# Fitting a nanobody to a bacterial putative protease

This site on a bacterial putative protease poses a mixed chemical problem. Its strands and loops place greasy side chains beside positively charged lysines and polar backbone groups, and a binder has to compensate for the water it strips from any polar group it covers.

The target sequence, possibly a single domain of the protein: MDKQTEGTVVSVKKQWWLKVNTKMLRMGPLDGTTFPHIAKVKYSVDGTEYSKLVWINAGHPVPKVGDTVHVRYRSDKPKKAKVL

The starting nanobody: EVQLVESGGGVVQPGGSLRLSCAASGFTSDFYLDSWVRQAPGKGPEWVSSIFEDGDTILYADSVKGRFTISRDNSKNTLYLQMNSLRPEDTALYYCARDDFDYDGDSDGPGFGHSSQGTLVTVSS

Modelled complex:
Amino acid sequence: MDKQTEGTVVSVKKQWWLKVNTKMLRMGPLDGTTFPHIAKVKYSVDGTEYSKLVWINAGHPVPKVGDTVHVRYRSDKPKKAKVL
Amino acid sequence: EVQLVESGGGVVQPGGSLRLSCAASGFTSDFYLDSWVRQAPGKGPEWVSSIFEDGDTILYADSVKGRFTISRDNSKNTLYLQMNSLRPEDTALYYCARDDFDYDGDSDGPGFGHSSQGTLVTVSS
Repeated sequence: MDKQTEGTVVSVKKQWWLKVNTKMLRMGPLDGTTFPHIAKVKYSVDGTEYSKLVWINAGHPVPKVGDTVHVRYRSDKPKKAKVL
Repeated sequence: EVQLVESGGGVVQPGGSLRLSCAASGFTSDFYLDSWVRQAPGKGPEWVSSIFEDGDTILYADSVKGRFTISRDNSKNTLYLQMNSLRPEDTALYYCARDDFDYDGDSDGPGFGHSSQGTLVTVSS
């Protein structure tokens, strides 16, 4: 049974080693070059803190540290979660 | 400490297949990002493929897309690389890099964290 809670983004790491050629804007050197990111989200279930890593594809919006996100988790195993 | 042991390398003819394995032993953590990296003789390291902990985010270098398949079996804590349609330019030392810690700041790239020693793949007639 899935439940939802709010989580907080606590870190965001750019994956500099994984260059992806996407063309979002053509405004200067390296335009169209973006990188994926991994965000870490912390959330609490019944007083226990959990964390979840989220892959963010190159060219997609990157959250900021401190942002609130929604987390869907399994009530029987809260570590099994998805950030919405 | 975590130890990474890889296997499956060897000599194979062009068009052949090999399956590389990278098993973790000792105290094991959850790995969030697993990668295969190769280094041909006289060249620098070349990223080959990565798989994220969600199992659905999988990335390949253009040079291996359609021929190589990365996968992992979390019950065995083992990372795999299925290499099909091998070419002489695939000849290299292949090693795995498995990241188990969330660092402050940006990622330093494949090979940061735990790395194996490598297994040689030779593709020749």

All structures and outcomes here are computed, so each change in binding is a prediction rather than a measurement. Numbering runs sequentially along each chain and follows no antibody scheme. Residues belong to the binder unless labelled as the target's. Each variant is built on the best design so far, called the reference, and compared with it.

## The binder's loops and their flanks

The starting design has no reliable placement on the target, so its contacts are unknown. Is the variant with F52->Y and G109->A predicted to be a stronger binder?

Result: No, it is predicted to be weaker. Its placement is also uncertain, so contacts cannot explain the loss.

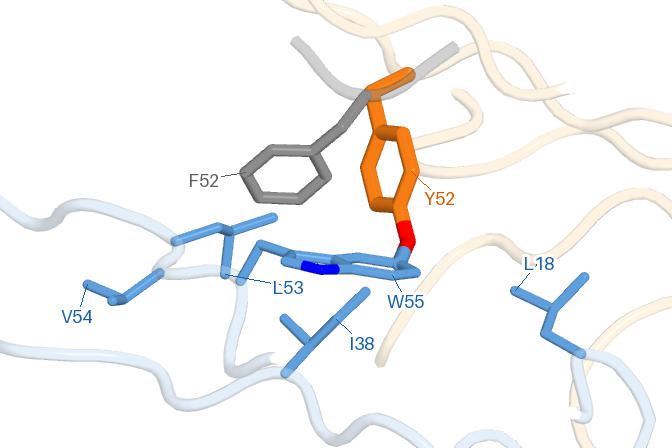
F52->Y with target I38, L53 and W55, showing the old side chain in gray, the new in orange and target residues in blue. The close-ups each come from a single predicted structure, whose polar contacts are dashed; the text follows the consensus of the predictions, so the two can differ.

If D30->E, L59->Y and D106->V are made, again at positions without known partners, would you expect stronger or weaker binding?

Result: Weaker, by prediction. No dependable complex emerges to show why.

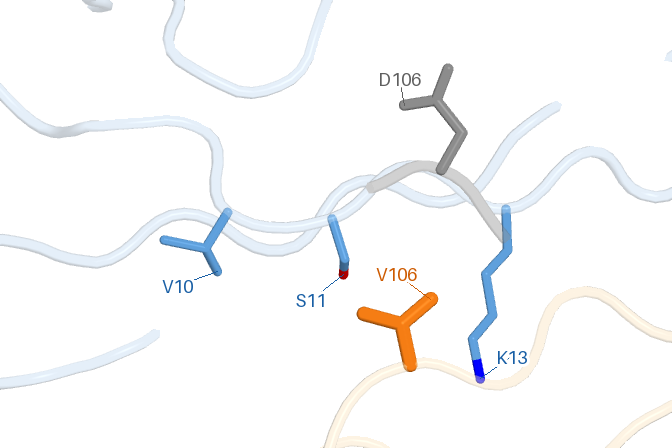
D106->V with target V10, S11 and K13, the old binder laid onto the new pose.

Would adopting L33->D and P110->F, which add a charge and an aromatic ring, improve predicted binding?

Result: No, it is a computed setback. Losing a hydrophobic leucine or a stiff proline might matter, but the pose remains unresolved.

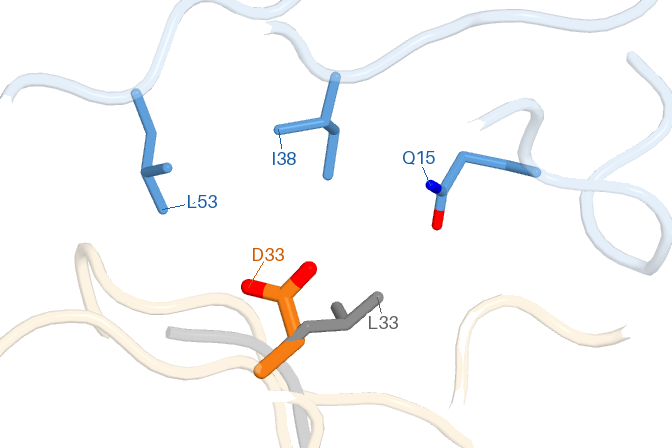
L33->D with target Q15, I38 and L53, the old binder laid onto the new pose.

Do Y32->N and L33->F, which move an aromatic ring one position along, raise predicted binding?

Result: They don't; modelled binding is about flat and the pose still uncertain. The starting design remains the reference.

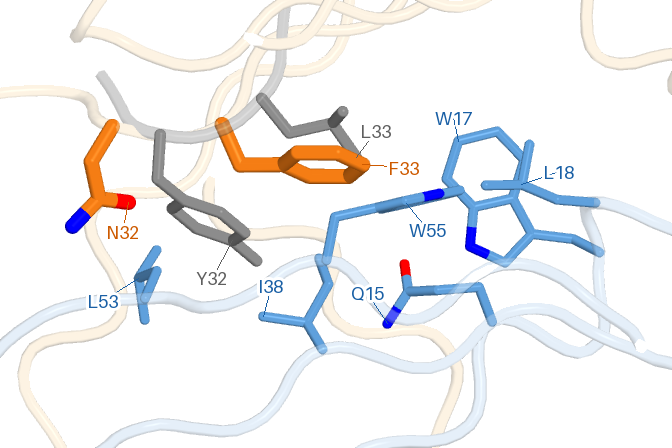
L33->F and Y32->N with target W17, I38, L53 and W55.

Is a variant pairing F52->Y with D102->E, a longer acid, predicted to bind more strongly?

Result: No, it is modelled as weaker, without a trustworthy pose. Both variants with Y52 lose ground, hinting that its hydroxyl is unwelcome, though neither isolates it.

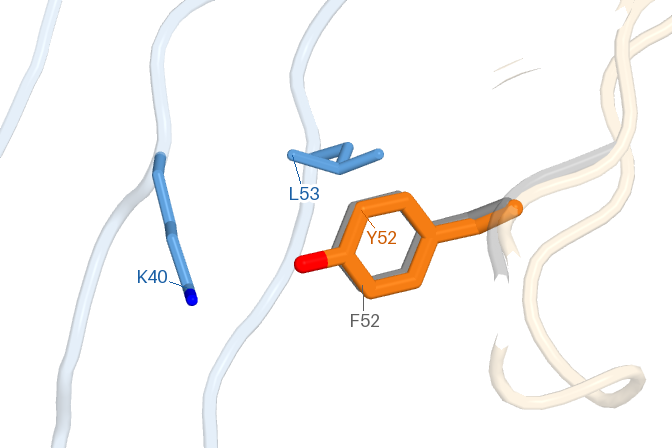
F52->Y with target K40 and L53, the old binder laid onto the new pose.

If E53->Y, F101->Y and D104->Y replace two acids and a phenylalanine, would you expect stronger or weaker binding?

Result: Stronger, by prediction, and this becomes the reference. A credible pose appears. Y53 lies against target L53 and hydrogen-bonds to its backbone. Y101 hydrogen-bonds to target S11 and rests on target K13, I38 and L53, while Y104 grazes target K13. Tyrosine's ring and hydroxyl plausibly suit this partly greasy, partly polar surface, though the swaps share the credit.

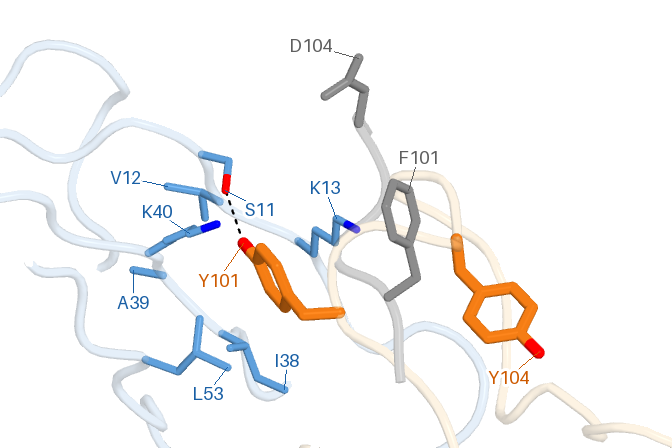
F101->Y and D104->Y with target S11, K13, I38 and L53, the old binder laid onto the new pose.

## Around the target's tryptophans

G105 brushes target K13, and P110 rests on target W17. Would adopting G105->S and P110->F improve predicted binding?

Result: No, it is a modelled setback, and the pose becomes unreliable. Glycine permits unusual backbone angles and proline restricts them, so either swap may reshape this long loop.

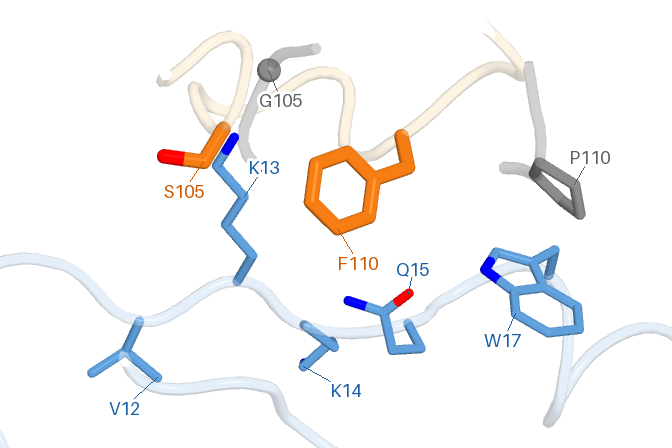
P110->F and G105->S with target K13 and W17, the variant laid onto the earlier pose.

L33 sits against target W17, which G109 only skims. Do L33->P and G109->M raise predicted binding?

Result: They don't; they lower it sharply in the model, leaving no clear placement. Proline removes a backbone hydrogen-bond donor and methionine adds bulk, either of which could distort a loop.

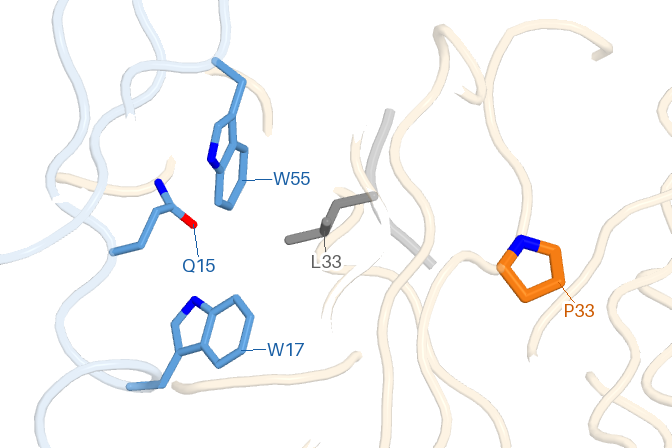
L33->P with target Q15, W17 and W55, the variant laid onto the earlier pose.

F52 nestles among target I38, L53, V54 and W55, while T57 and L59 lean on that same tryptophan. Is the variant with F52->I, T57->F and L59->Q predicted to bind more strongly?

Result: No, it is computed to be weaker, with an uncertain pose. Isoleucine may cover this hydrophobic patch less well than a flat ring, although the other swaps could also disturb it.

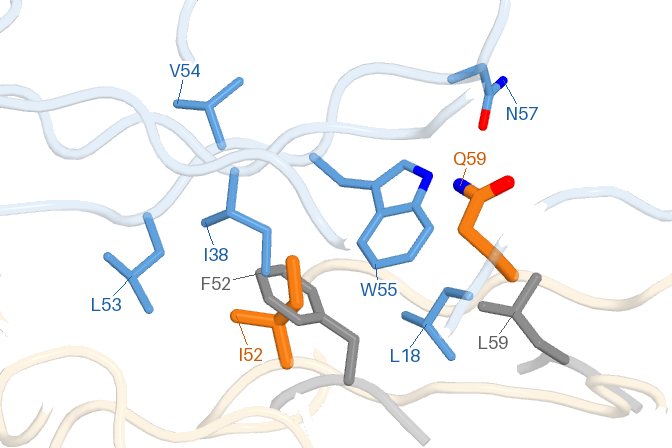
F52->I and L59->Q with target L18, I38, L53, V54 and W55.

Y32 contacts target I38 and L53, T57 meets target W55, and D102 just reaches target K13. With Y32->V, T57->W and D102->Q, would you expect stronger or weaker binding?

Result: Weaker, by prediction, and the placement is doubtful. One possibility is that a large ring at position 57 crowds target W55.

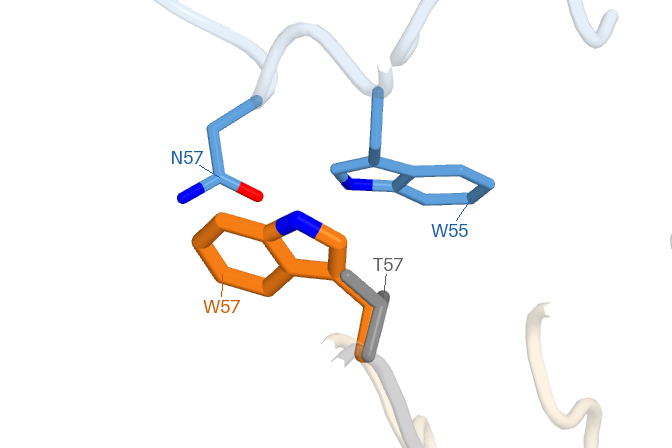
T57->W with target W55 and N57.

## Across the target's strands

T57 touches target W55, while Y101 bonds to target S11 and covers target K13, I38 and L53. Would adopting T57->Q and Y101->S improve predicted binding?

Result: No, it is a large computed setback, with no dependable pose. Serine keeps a hydroxyl but is probably too short to cover the surface beneath the ring.

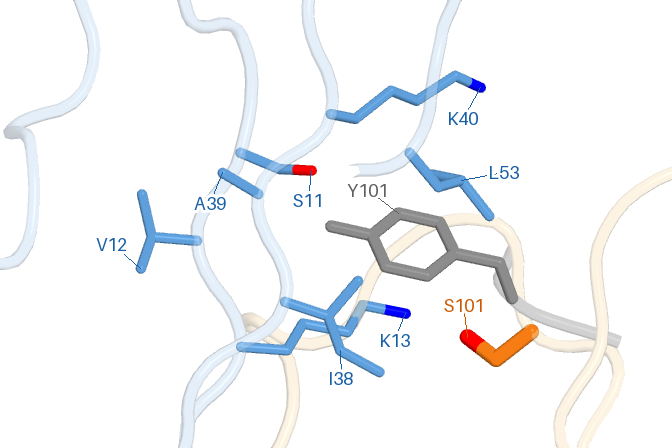
Y101->S with target S11, K13, I38 and L53, the variant laid onto the earlier pose.

F52 and Y101 both press on target I38 and L53, among other partners. Do F52->M and Y101->D raise predicted binding?

Result: They don't; predicted binding falls steeply and the pose is unresolved. Removing both rings probably thins the packing, and aspartate would be costly to bury beside hydrophobic residues.

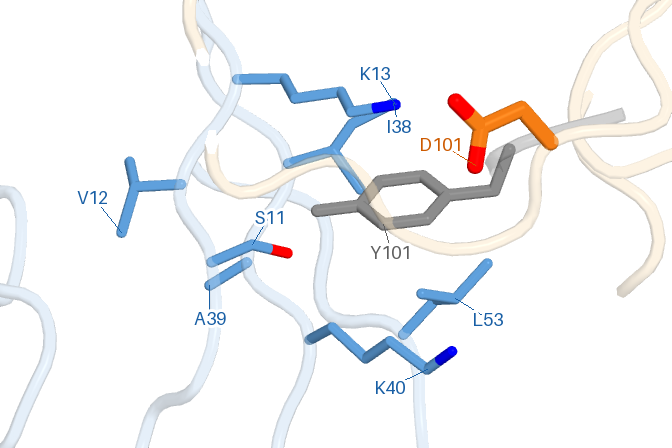
Y101->D with target K13, I38, K40 and L53, the variant laid onto the earlier pose.

Y53 hydrogen-bonds to the backbone of target L53, and T57 lies against target W55. Is the variant with Y53->W and T57->G predicted to be a stronger binder?

Result: No, it is modelled as far weaker and cannot be placed reliably. Tryptophan likely cannot reproduce the hydroxyl's bond, and glycine offers target W55 no side chain.

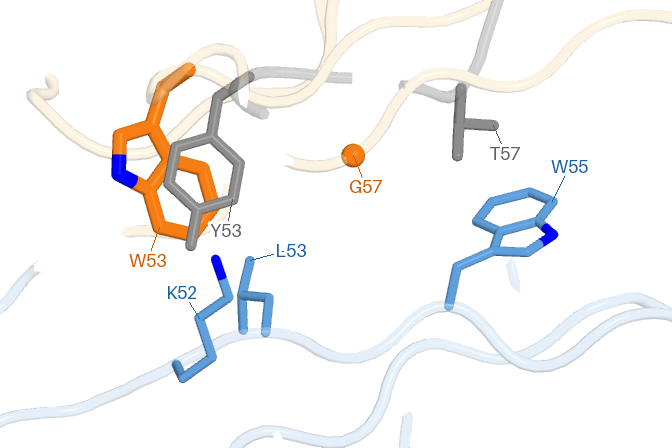
Y53->W and T57->G with target K52, L53 and W55.

F31 has no consistent target contact, whereas Y101 bonds to target S11 and covers target K13, I38 and L53. With F31->V and Y101->M, would you expect stronger or weaker binding?

Result: Stronger, by prediction, and both swaps enter the reference. The pose shifts, and V31 meets target K40, S51 and L53. M101 retains the tyrosine's packing partners, adds target K40, and bonds to target S11 through its own backbone.

Elsewhere, salt bridges form from D30 to target K79 and from D54 to target K52. L33 moves from target W17 to target I38, while Y32 leaves target L53 and P110 leaves target W17. A compact valine and a flexible methionine may together let the binder settle into a better fit.

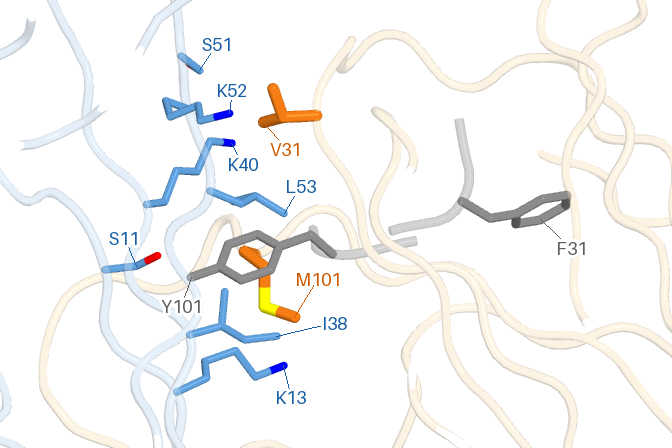
Y101->M and F31->V with target S11, K13, I38, K40, S51 and L53.

Y53 still packs against target L53 and bonds to its backbone, and G105 now skims target V10, V12 and V65. Would adopting Y53->F and G105->I improve predicted binding?

Result: No, it is a large modelled setback. F53 keeps the packing but loses the hydrogen bond, and I105 finds no stable partner. Y103 also parts from target K13, and Y104 from target V10. Both the missing hydroxyl and a displaced loop are plausible causes.

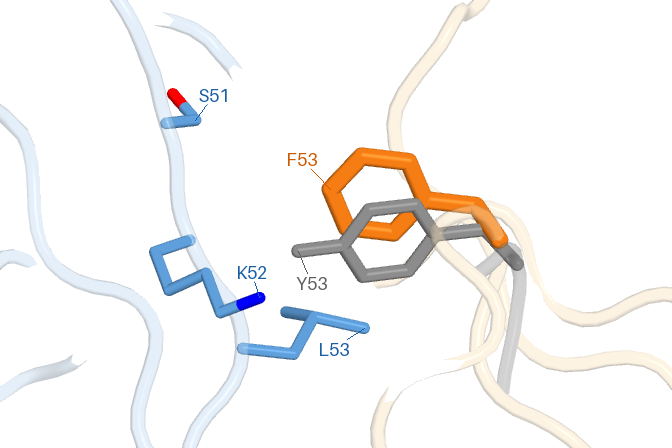
Y53->F with target S51, K52 and L53.

## The flanks of the site

T57 rests on target W55, and G109 lightly touches target K13 and W16. Do T57->V and G109->D raise predicted binding?

Result: They do in the model, and both are carried forward. V57 keeps the contact with target W55, while D109 still only grazes the same partners. M101 gains packing with target S11, V12 and A39 but leaves target L53, and Y103 leaves target K13.

Valine replaces threonine's hydroxyl with a methyl, which may suit the tryptophan without adding much bulk. Aspartate might complement the nearby lysines, but it forms no salt bridge, and neither swap is tested alone.

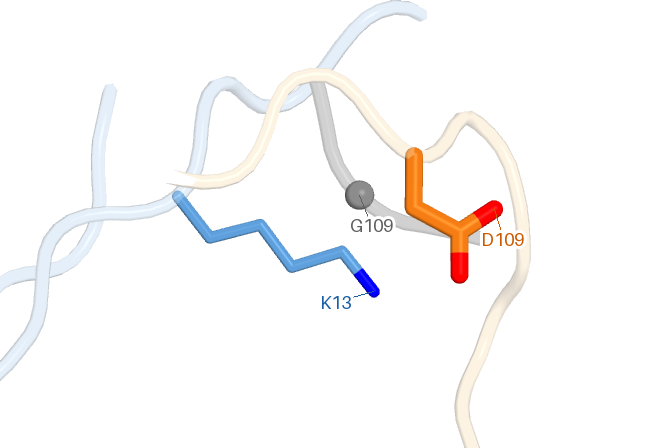
G109->D with target K13.

Y53 holds its bond to the backbone of target L53, and Y104 lies on target V10 and V65. Is the variant with Y53->E and Y104->D, which restores the original acids, predicted to bind more strongly?

Result: No, it is predicted to be weaker, so the reference stands. E53 scarcely reaches target L53, and D104 only brushes target V10 and S11. M101 regains target L53, and its backbone bond switches from target S11 to target K40. D100 loses its own bond to that lysine, and L59 leaves target L18. The acids probably cannot replace the rings on these hydrophobic patches.

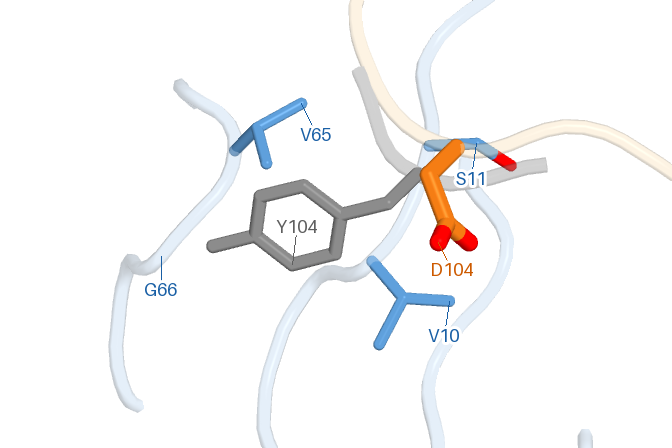
Y104->D with target V10, S11, V65 and G66.

## The whole interface

The best design carries F31->V, E53->Y, T57->V, F101->M, D104->Y and G109->D. It is predicted to bind far better than the start, with moderate confidence in the modelled interface.

Its sequence: EVQLVESGGGVVQPGGSLRLSCAASGFTSDVYLDSWVRQAPGKGPEWVSSIFYDGDVILYADSVKGRFTISRDNSKNTLYLQMNSLRPEDTALYYCARDDMDYYGDSDDPGFGHSSQGTLVTVSS

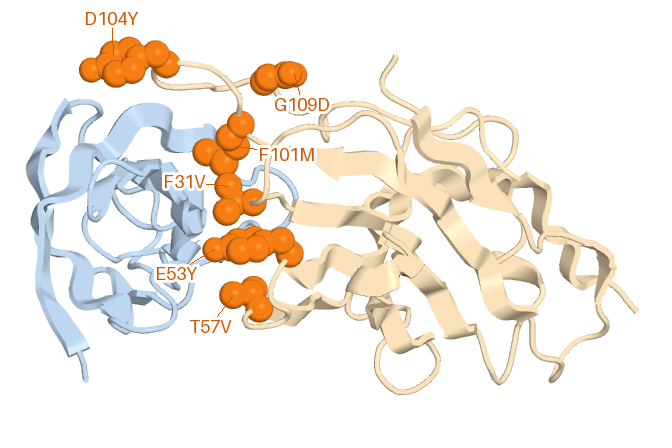
The final complex, with the target pale blue, the binder pale orange and side chains that differ from the start as orange spheres.

Because every variant combines swaps, preferences at single positions are inferences. The predictions favor a hydrophobic center: F52 on target I38, L53, V54 and W55, with compact V31 against target L53, and V57 and L59 against target W55. At position 53 they favor tyrosine, which both packs and bonds to the target backbone. Position 101 appears to need a sizeable uncharged side chain, such as methionine, spanning target S11 to K13 and I38 to K40.

Along the long loop, the predictions favor Y104 over target V10 and V65, glycine at 105 and proline at 110, beside target W16. G105 and S107 pair backbone to backbone with the target strand running from V10 to K14. Acids fit where they meet lysines: D30 with target K79, D54 and D56 with target K52, and D99 with target K13.

The same predictions argue against small or acidic residues at 101, large rings, glutamine or glycine at 57, and proline or aspartate at 33. They also disfavor replacing F52, Y53, G105 or P110, and returning position 104 to an acid.